Our target is a PadR N-terminal domain-containing transcription regulator from Bacillota, possibly just one domain of it: MAEKSSLSGNNIMLLLQLLSEKDMYGYEIMETLRERSENVFELKAGTLYPLLHSMELKKLLASYEQEAEGKKRKYYQITEEGRKQLATKKREWNEYSKAVTQIIGGTCYGTA

The binder is a nanobody, numbered sequentially along its chain, and it starts as: QVQLVESGGGVVQPGRSLRLSCAASGFTFSDNNMGWYRQAPGKQRELVASIGITGKETNYADSVKGRFTISRDNSKNTMYLQMNSLKPEDTAVYYCATHVIEYGTPKQYWGQGTQVTVSS

This is the structural model for those sequences.
């Protein structure tokens, strides 16, 4: 199913990438993902928070509370294990993308 | 052991500039977000600016936007705060801080602080 596929390594890789750049709270993650992908990727709270919880259980993230703009918010911080997995997932994605391109035809040599 | 040491504070006239530095040790600086906080007399400590690991992801309190610039040099394990157009309202003790994961749990560390006083 598409929802199970969206909980796959791609979503985890994207969240790890965002959190490798900056600690963020849940809403900030949703907005950053949507903005940086130009609305291609949108994770709603019902999908995002279970995924963040799973990533904490796998020790890829840790969390802390901090006040921001007068509100207590739960911030997520990438762990050393999370950074290692990010590097692995990026390498695997690059290999996969290259293989797909070799089969469907090289479009990366366009006029742009 | 994690250490954060601020420097660069002082007494200046309104409209002048100061540059704060935060020297970090005891953790992998390049893997951690960093932040500048300040506490004025009788007020709660507040976030002034924060910066992500690459130096490109920054955030500022509304009261300092356009006047303060946070930056970092990962090769020197140092974070900076350039404070321009200083106002008396900027008078505070300035602290650098970060969260370092220890035994799976983020722990917040603070420097000792550096005093900034803006007065005529």
């Amino acid at each position: 199913m598409a929802e199970k596929s969206s909980l796959s390594g791609n979503n985890i890789m994207l969240l790890l990438q965002l959190l490798s750049e900056k600690d963020m709270y849940g809403y900030e993650i949703m907005e950053t993902l949507r903005e940086r992908s130009e609305n291609v990727f949108e994770l709603k709270a019902g999908t995002l928070y279970p995924l963040l919880h799973s990533m904490e259980l796998k020790k890829l993230l840790a969390s802390y509370e901090q006040e921001a703009e007068g509100k207590k918010r739960k911030y997520y911080q990438i762990t050393e294990e999370g950074r290692k997995q990010l590097a692995t997932k990026k390498r695997e994605w690059n290999e996969y993308s290259k293989a797909v391109t070799q089969i469907i035809g090289g479009t990366c040599y366009g006029t742009a | 052991q994690v250490q954060l040491v601020e420097s660069g504070g002082g007494v200046v006239q309104p409209g002048r500039s100061l540059r704060l530095s935060c020297a970090a040790s005891g953790f992998t600086f390049s893997d951690n977000n960093m932040g500048w906080y300040r506490q004025a007399p009788g007020k709660q400590r507040e976030l002034v600016a924060s910066i992500g690991i690459t130096g490109k992801e920054t955030n500022y309190a509304d009261s300092v936007k356009g006047r303060f610039t946070i930056s970092r040099d990962n090769s020197k394990n140092t974070m900076y705060l350039q404070m321009n157009s200083l106002k008396p309202e900027d008078t505070a003790v300035y602290y650098c801080a970060t969260h370092v994961i220890e035994y799976g749990t983020p722990k917040q560390y603070w420097g000792q602080g550096t005093q900034v006083t803006v007065s005529s």

Every structure and binding effect here is a model's prediction, presumably reasonable, but unmeasured.

The site has two main parts. Where a target helix runs into a loop, from Ser20 to Asp23, we find the binder's Asn33 from CDR1, and Ile53 and Glu57 from CDR2. Over the target's strand residues Ala62, Tyr64 and Gln77, and nearby Thr79, lie His99, Ile101 and Pro106 from CDR3. Around these, binder Asp31, Asn32 and Tyr37 hydrogen-bond to target Arg83, Gln77 and Gln66, respectively. All mutations are in the binder, and each variant is compared with the best design so far, the parent sequence.

We begin with asparagine in place of Asp31 and alanine in place of Ile53: a better predicted binder. Position 31 keeps its packing and backbone hydrogen bond with target Arg83. Alanine gives up the packing against target Ser20 and Glu21 but keeps the backbone-to-backbone bond to Glu21, so bulk there seems dispensable. Both mutations are carried forward.

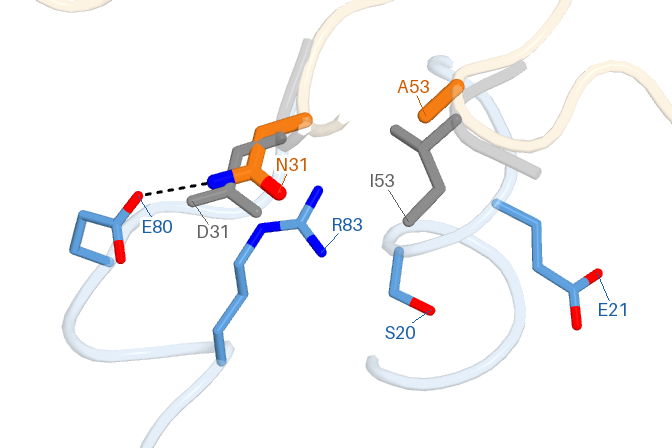
Alanine in place of Ile53 and asparagine in place of Asp31, old side chains gray and new orange, with target Ser20, Glu21 and Arg83 in blue. In every panel, a dashed line is a polar contact in that particular model; the discussion ignores those that don't recur across predictions.

With aspartate in place of Asn31 and tyrosines in place of His99 and Ile101, the target is predicted to be engaged far worse. The model finds no reliable pose. Two large rings may crowd the target's strands, though we have no new contacts to check that against.

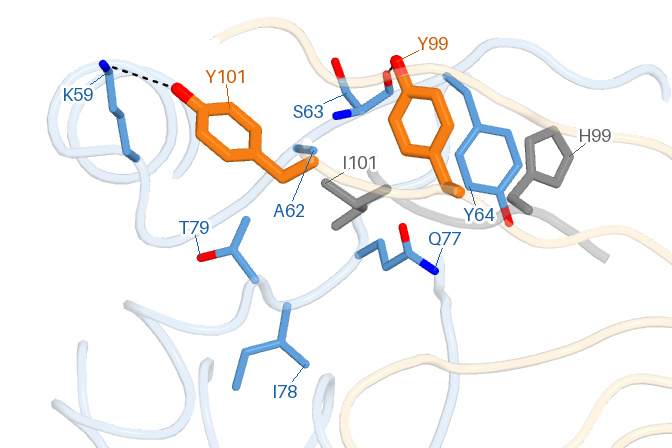
Tyrosines in place of His99 and Ile101, near target Tyr64, Gln77 and Thr79.

The next variant has proline in place of Glu57 and glutamine in place of Pro106. Its modelled binding is judged far worse. In the parent sequence, Glu57 rests against target Lys22, and Pro106 against target Ala62, Ser63 and Tyr64. Now the binder's placement is uncertain, and either mutation could be responsible.

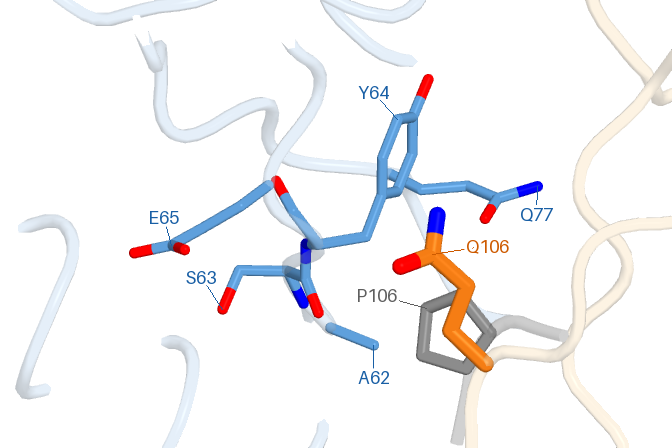
Glutamine in place of Pro106, overlaid on the earlier pose beside target Ala62, Ser63 and Tyr64.

For tyrosine in place of Asn31, histidine in place of Asn32 and threonine in place of Asn33, the model expects binding to rise. Tyr31 preserves the contacts with target Arg83. His32 loses the hydrogen bond to target Gln77, while Thr33 still bonds to the backbone of target Asp23 but no longer packs against Lys22. That lysine gains a hydrogen bond from binder Asn59, which may help. All three mutations join the parent sequence.

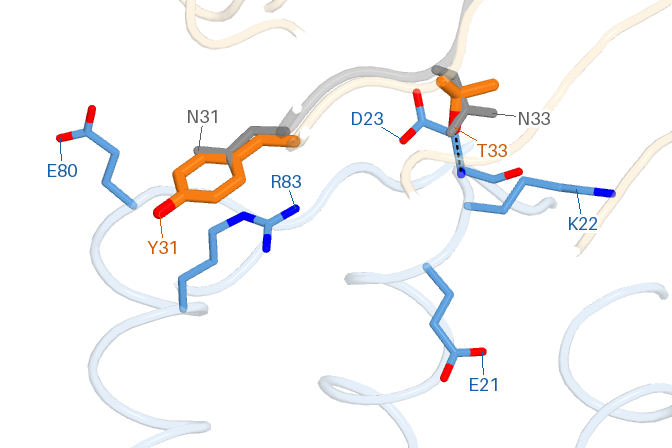
Threonine in place of Asn33 and tyrosine in place of Asn31, with target Lys22, Asp23 and Arg83.

As for asparagine in place of His32, isoleucine in place of Ala53 and arginine in place of His99, predicted binding ends up far worse. No convincing pose emerges. His99 normally lies against target Tyr64 and makes a backbone hydrogen bond to Gln77; a long, charged arginine may suit that spot poorly, but it isn't tested alone.

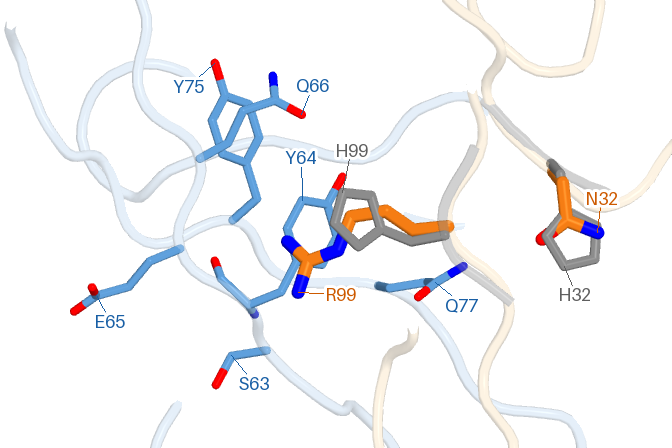
Arginine in place of His99 and asparagine in place of His32, overlaid on the earlier pose near target Tyr64 and Gln77.

With asparagine in place of His32, leucine in place of Ile101 and threonine in place of Pro106, computed binding falls sharply. Position 32 still only grazes target Gln77. Isoleucine covers target Ala62, Gln77 and Thr79, whereas leucine keeps just Thr79. Threonine holds target Tyr64 and bonds to Gln77, but loses Ala62 and Ser63. The new hydrogen bond apparently cannot repay the lost packing.

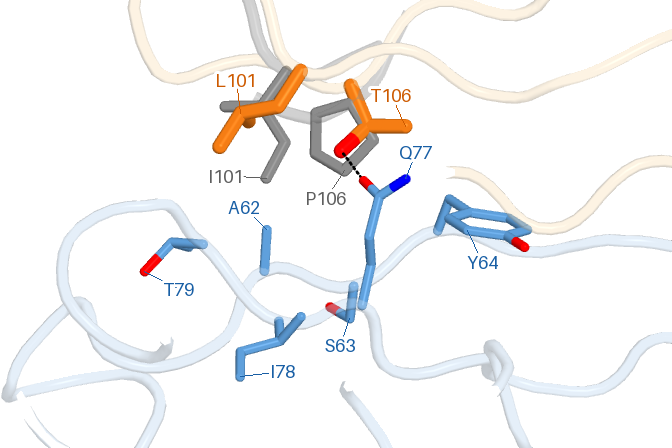
Threonine in place of Pro106 and leucine in place of Ile101, with target Tyr64, Gln77 and Thr79.

Now histidine in place of Ile101 and glutamine in place of Pro106: a far worse binder in the model. Histidine retains target Ala62 and Thr79 but loses Gln77, and glutamine merely brushes the strand that proline sits against. Again, this surface seems to prefer compact, nonpolar side chains.

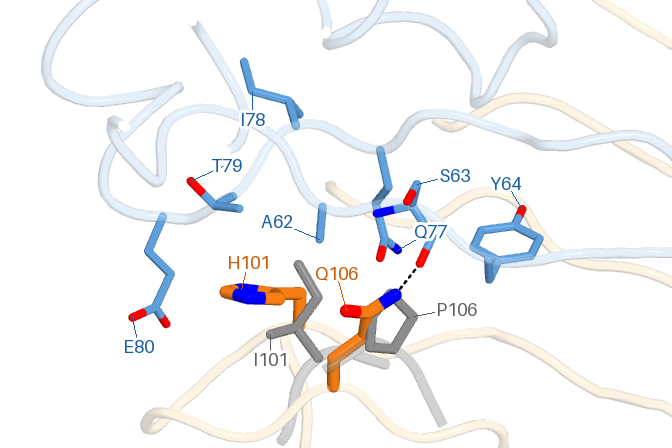
Glutamine in place of Pro106 and histidine in place of Ile101, with target Ala62, Tyr64 and Thr79.

With isoleucine in place of Gly52, proline in place of Thr54 and phenylalanine in place of His99, predicted engagement is far worse. The model cannot settle on a pose. Gly52 and Thr54 only skim the target around Glu21, so their replacements might distort CDR2 itself, while phenylalanine lacks histidine's polar nitrogens.

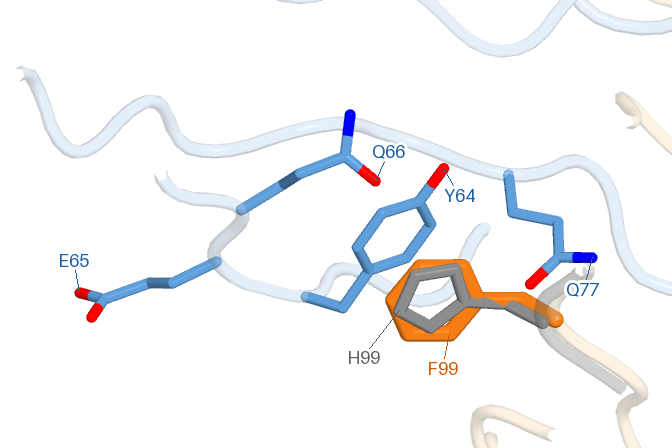
Phenylalanine in place of His99, overlaid on the earlier pose near target Tyr64 and Gln77.

Take lysine in place of Ala53 and tryptophan in place of His99. This variant's computed binding is judged far worse. Both side chains grow where the parent sequence makes backbone hydrogen bonds, to target Glu21 and Gln77. Crowding is plausible, but there is no dependable pose to show it.

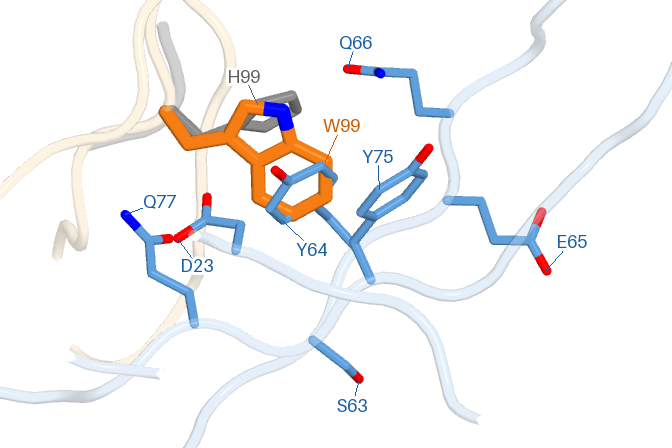
Tryptophan in place of His99, overlaid on the earlier pose among target Tyr64, Tyr75 and Gln77.

For serine in place of His32, leucine in place of His99 and threonine in place of Ile101, the model expects binding to fall steeply. All three original residues lie near target Gln77, and the variant cannot be placed with confidence. Losing both the ring against target Tyr64 and some nonpolar bulk may loosen CDR3.

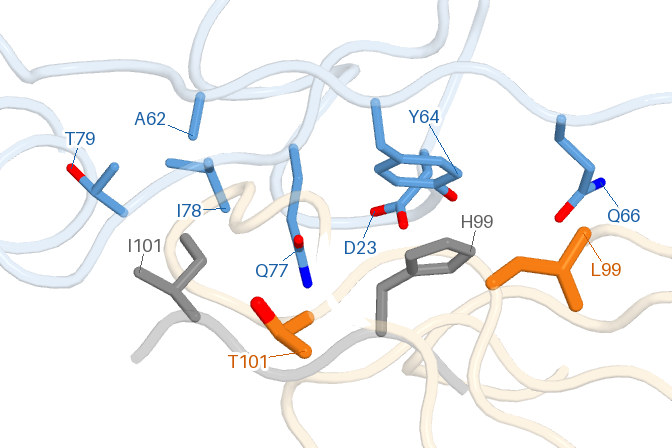
Threonine in place of Ile101 and leucine in place of His99, overlaid on the earlier pose by target Tyr64, Gln77 and Thr79.

As for leucine in place of Tyr31 and aspartates in place of Thr33 and Glu57, the binder is predicted to end up far worse. Its pose is unresolved. Thr33 sits against target Asp23 and Glu57 near target Glu21, so charge repulsion is a candidate, though the change beside target Arg83 could also matter.

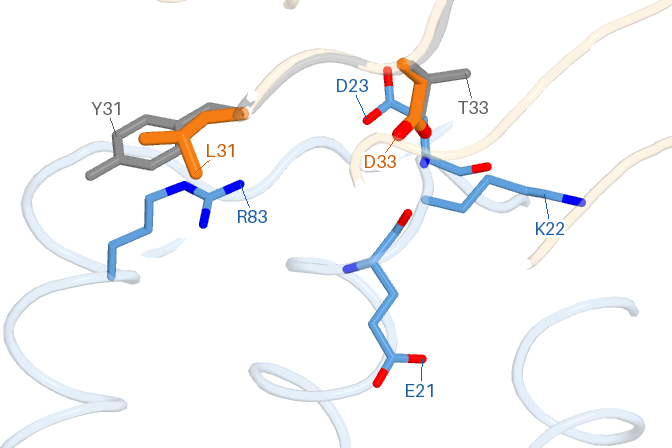
Leucine in place of Tyr31 and aspartate in place of Thr33, overlaid on the earlier pose with target Asp23 and Arg83.

With arginine in place of Gly52 and glutamine in place of Ile101, modelled binding drops a long way. We get no trustworthy pose. Arginine could be cramped or repelled near target Lys22, and glutamine puts an amide where isoleucine offers the target hydrocarbon.

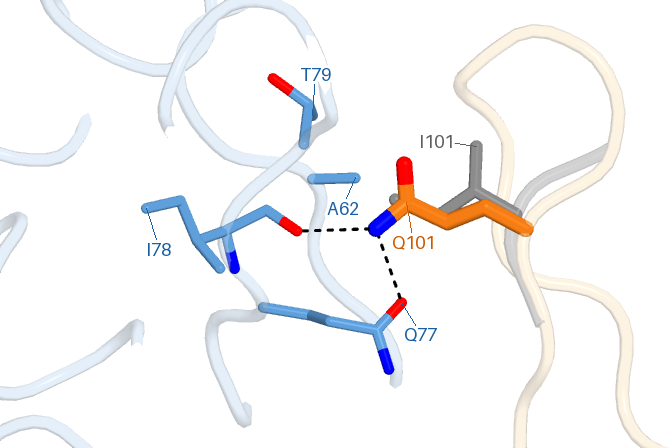
Glutamine in place of Ile101, with target Ala62, Gln77 and Thr79.

Next, glutamate in place of Gly52 and threonine in place of Ile101: a far worse predicted binder. The pose is again uncertain. Opposite charges at position 52 fare alike, which could reflect limited room near target Glu21 and Lys22, or simply that both variants lose Ile101.

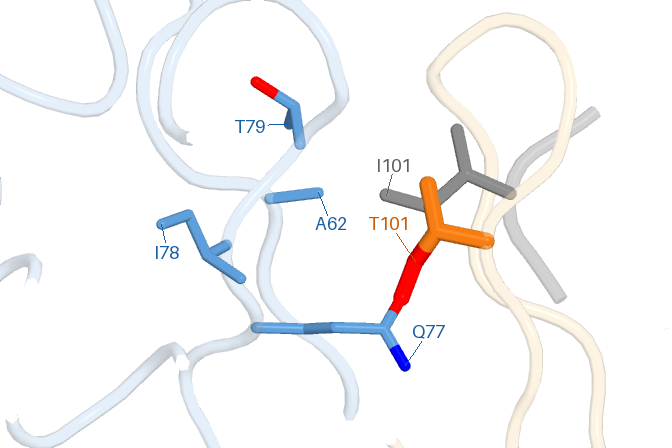
Threonine in place of Ile101, with target Ala62, Gln77 and Thr79.

With isoleucine in place of Thr33 and tyrosine in place of His99, the target is expected to be engaged far worse. Isoleucine has no hydroxyl to offer the backbone of target Asp23, and tyrosine enlarges the ring beside target Tyr64. Without a credible pose, both remain possible causes.

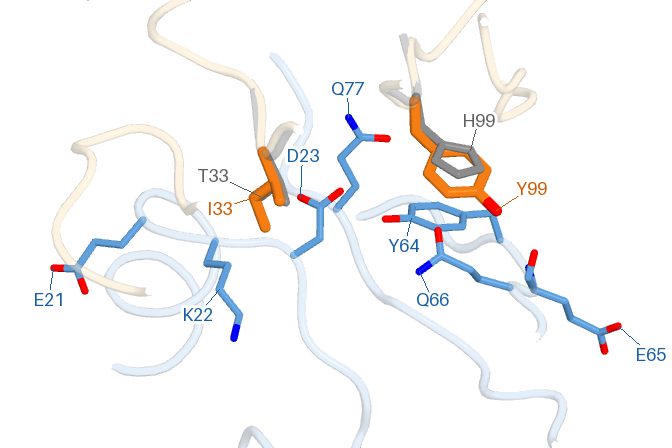
Tyrosine in place of His99 and isoleucine in place of Thr33, overlaid on the earlier pose near target Asp23 and Tyr64.

Consider threonine in place of Tyr31, glutamate in place of Thr33 and asparagine in place of Pro106. Predicted binding is judged far worse. The original residues touch target Arg83, Asp23 and the Tyr64 strand, and no clear pose survives. An acid beside Asp23 and the missing proline ring may each contribute.

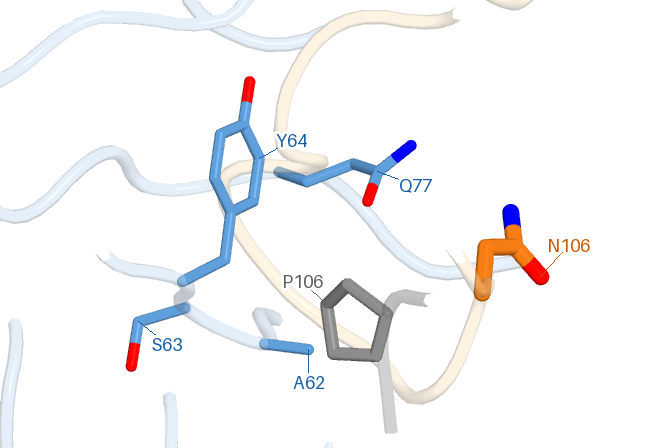
Asparagine in place of Pro106, overlaid on the earlier pose beside target Ala62, Ser63 and Tyr64.

For serine in place of Thr54, tyrosine in place of Glu57 and glycine in place of Tyr103, the model expects binding to rise. Position 57 trades its contact with target Lys22 for packing against Glu21 and Arg36, and no longer brings a negative charge to Glu21. That plausibly helps, although Ser54 and Gly103, which make no lasting target contact, could act indirectly. Binder Thr33 gains another hydrogen bond to target Asp23, while binder Asp62 comes near the like-charged target Glu69. We carry all three mutations forward.

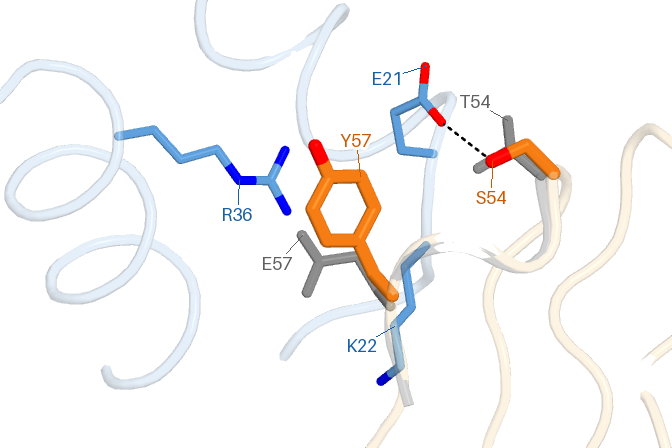
Tyrosine in place of Glu57 and serine in place of Thr54, with target Glu21, Lys22 and Arg36.

As for tryptophan in place of Tyr31, methionine in place of Ser50 and asparagine in place of Gly104, predicted binding ends up about the same. Tryptophan keeps target Arg83 and adds Glu80. Position 104 goes from grazing target Ala62 to packing against Lys59, and methionine exchanges serine's hydrogen bond to target Lys22 for contact with Tyr75. Gains and losses may cancel, and the parent sequence stays.

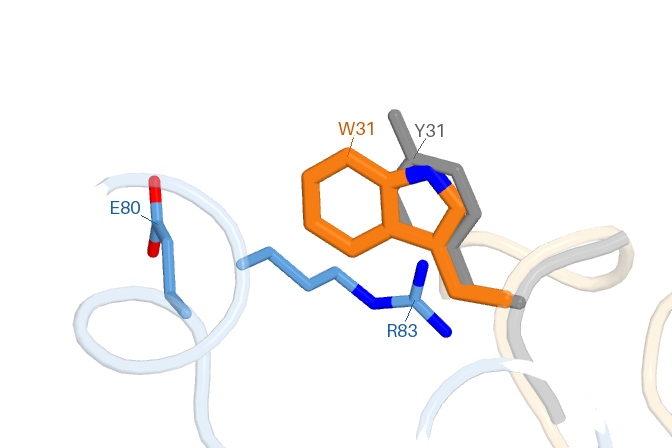
Tryptophan in place of Tyr31, with target Glu80 and Arg83.

That parent sequence is our best design overall, predicted to bind far better than the start: QVQLVESGGGVVQPGRSLRLSCAASGFTFSYHTMGWYRQAPGKQRELVASIGASGKYTNYADSVKGRFTISRDNSKNTMYLQMNSLKPEDTAVYYCATHVIEGGTPKQYWGQGTQVTVSS

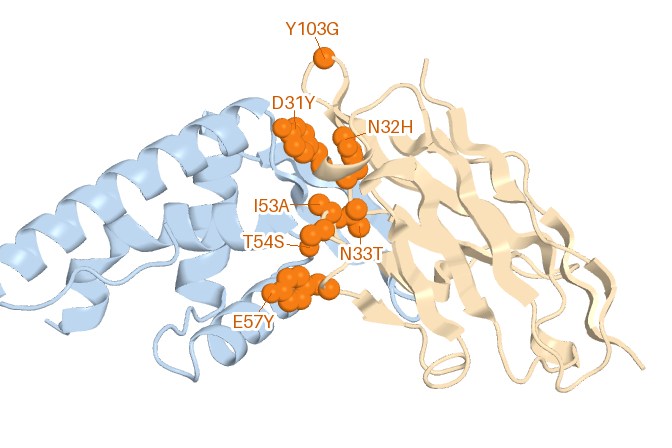
The final complex, with the target pale blue, the binder pale orange and side chains that differ from the start as orange spheres.

So what does this target want? Against its strands, the predictions favor the binder's original CDR3 trio: a modest polar ring in His99, a branched hydrocarbon in Ile101 and a compact ring in Pro106. Every variant that alters one fares far worse, though always with other mutations alongside.

Around target Glu21 to Asp23, they favor neutral hydrogen-bond partners: binder Thr33 for Asp23, Ser50 and Asn59 for Lys22, and the backbone of a small Ala53 for Glu21. Aromatic binder residues complete the interface, with Tyr57 on target Glu21 and Arg36, Tyr37 on Gln66, and Tyr31, or perhaps tryptophan, on Arg83. The predictions argue against acids facing the target's acids, large side chains in place of binder Gly52, and trading close CDR3 packing for polar contacts.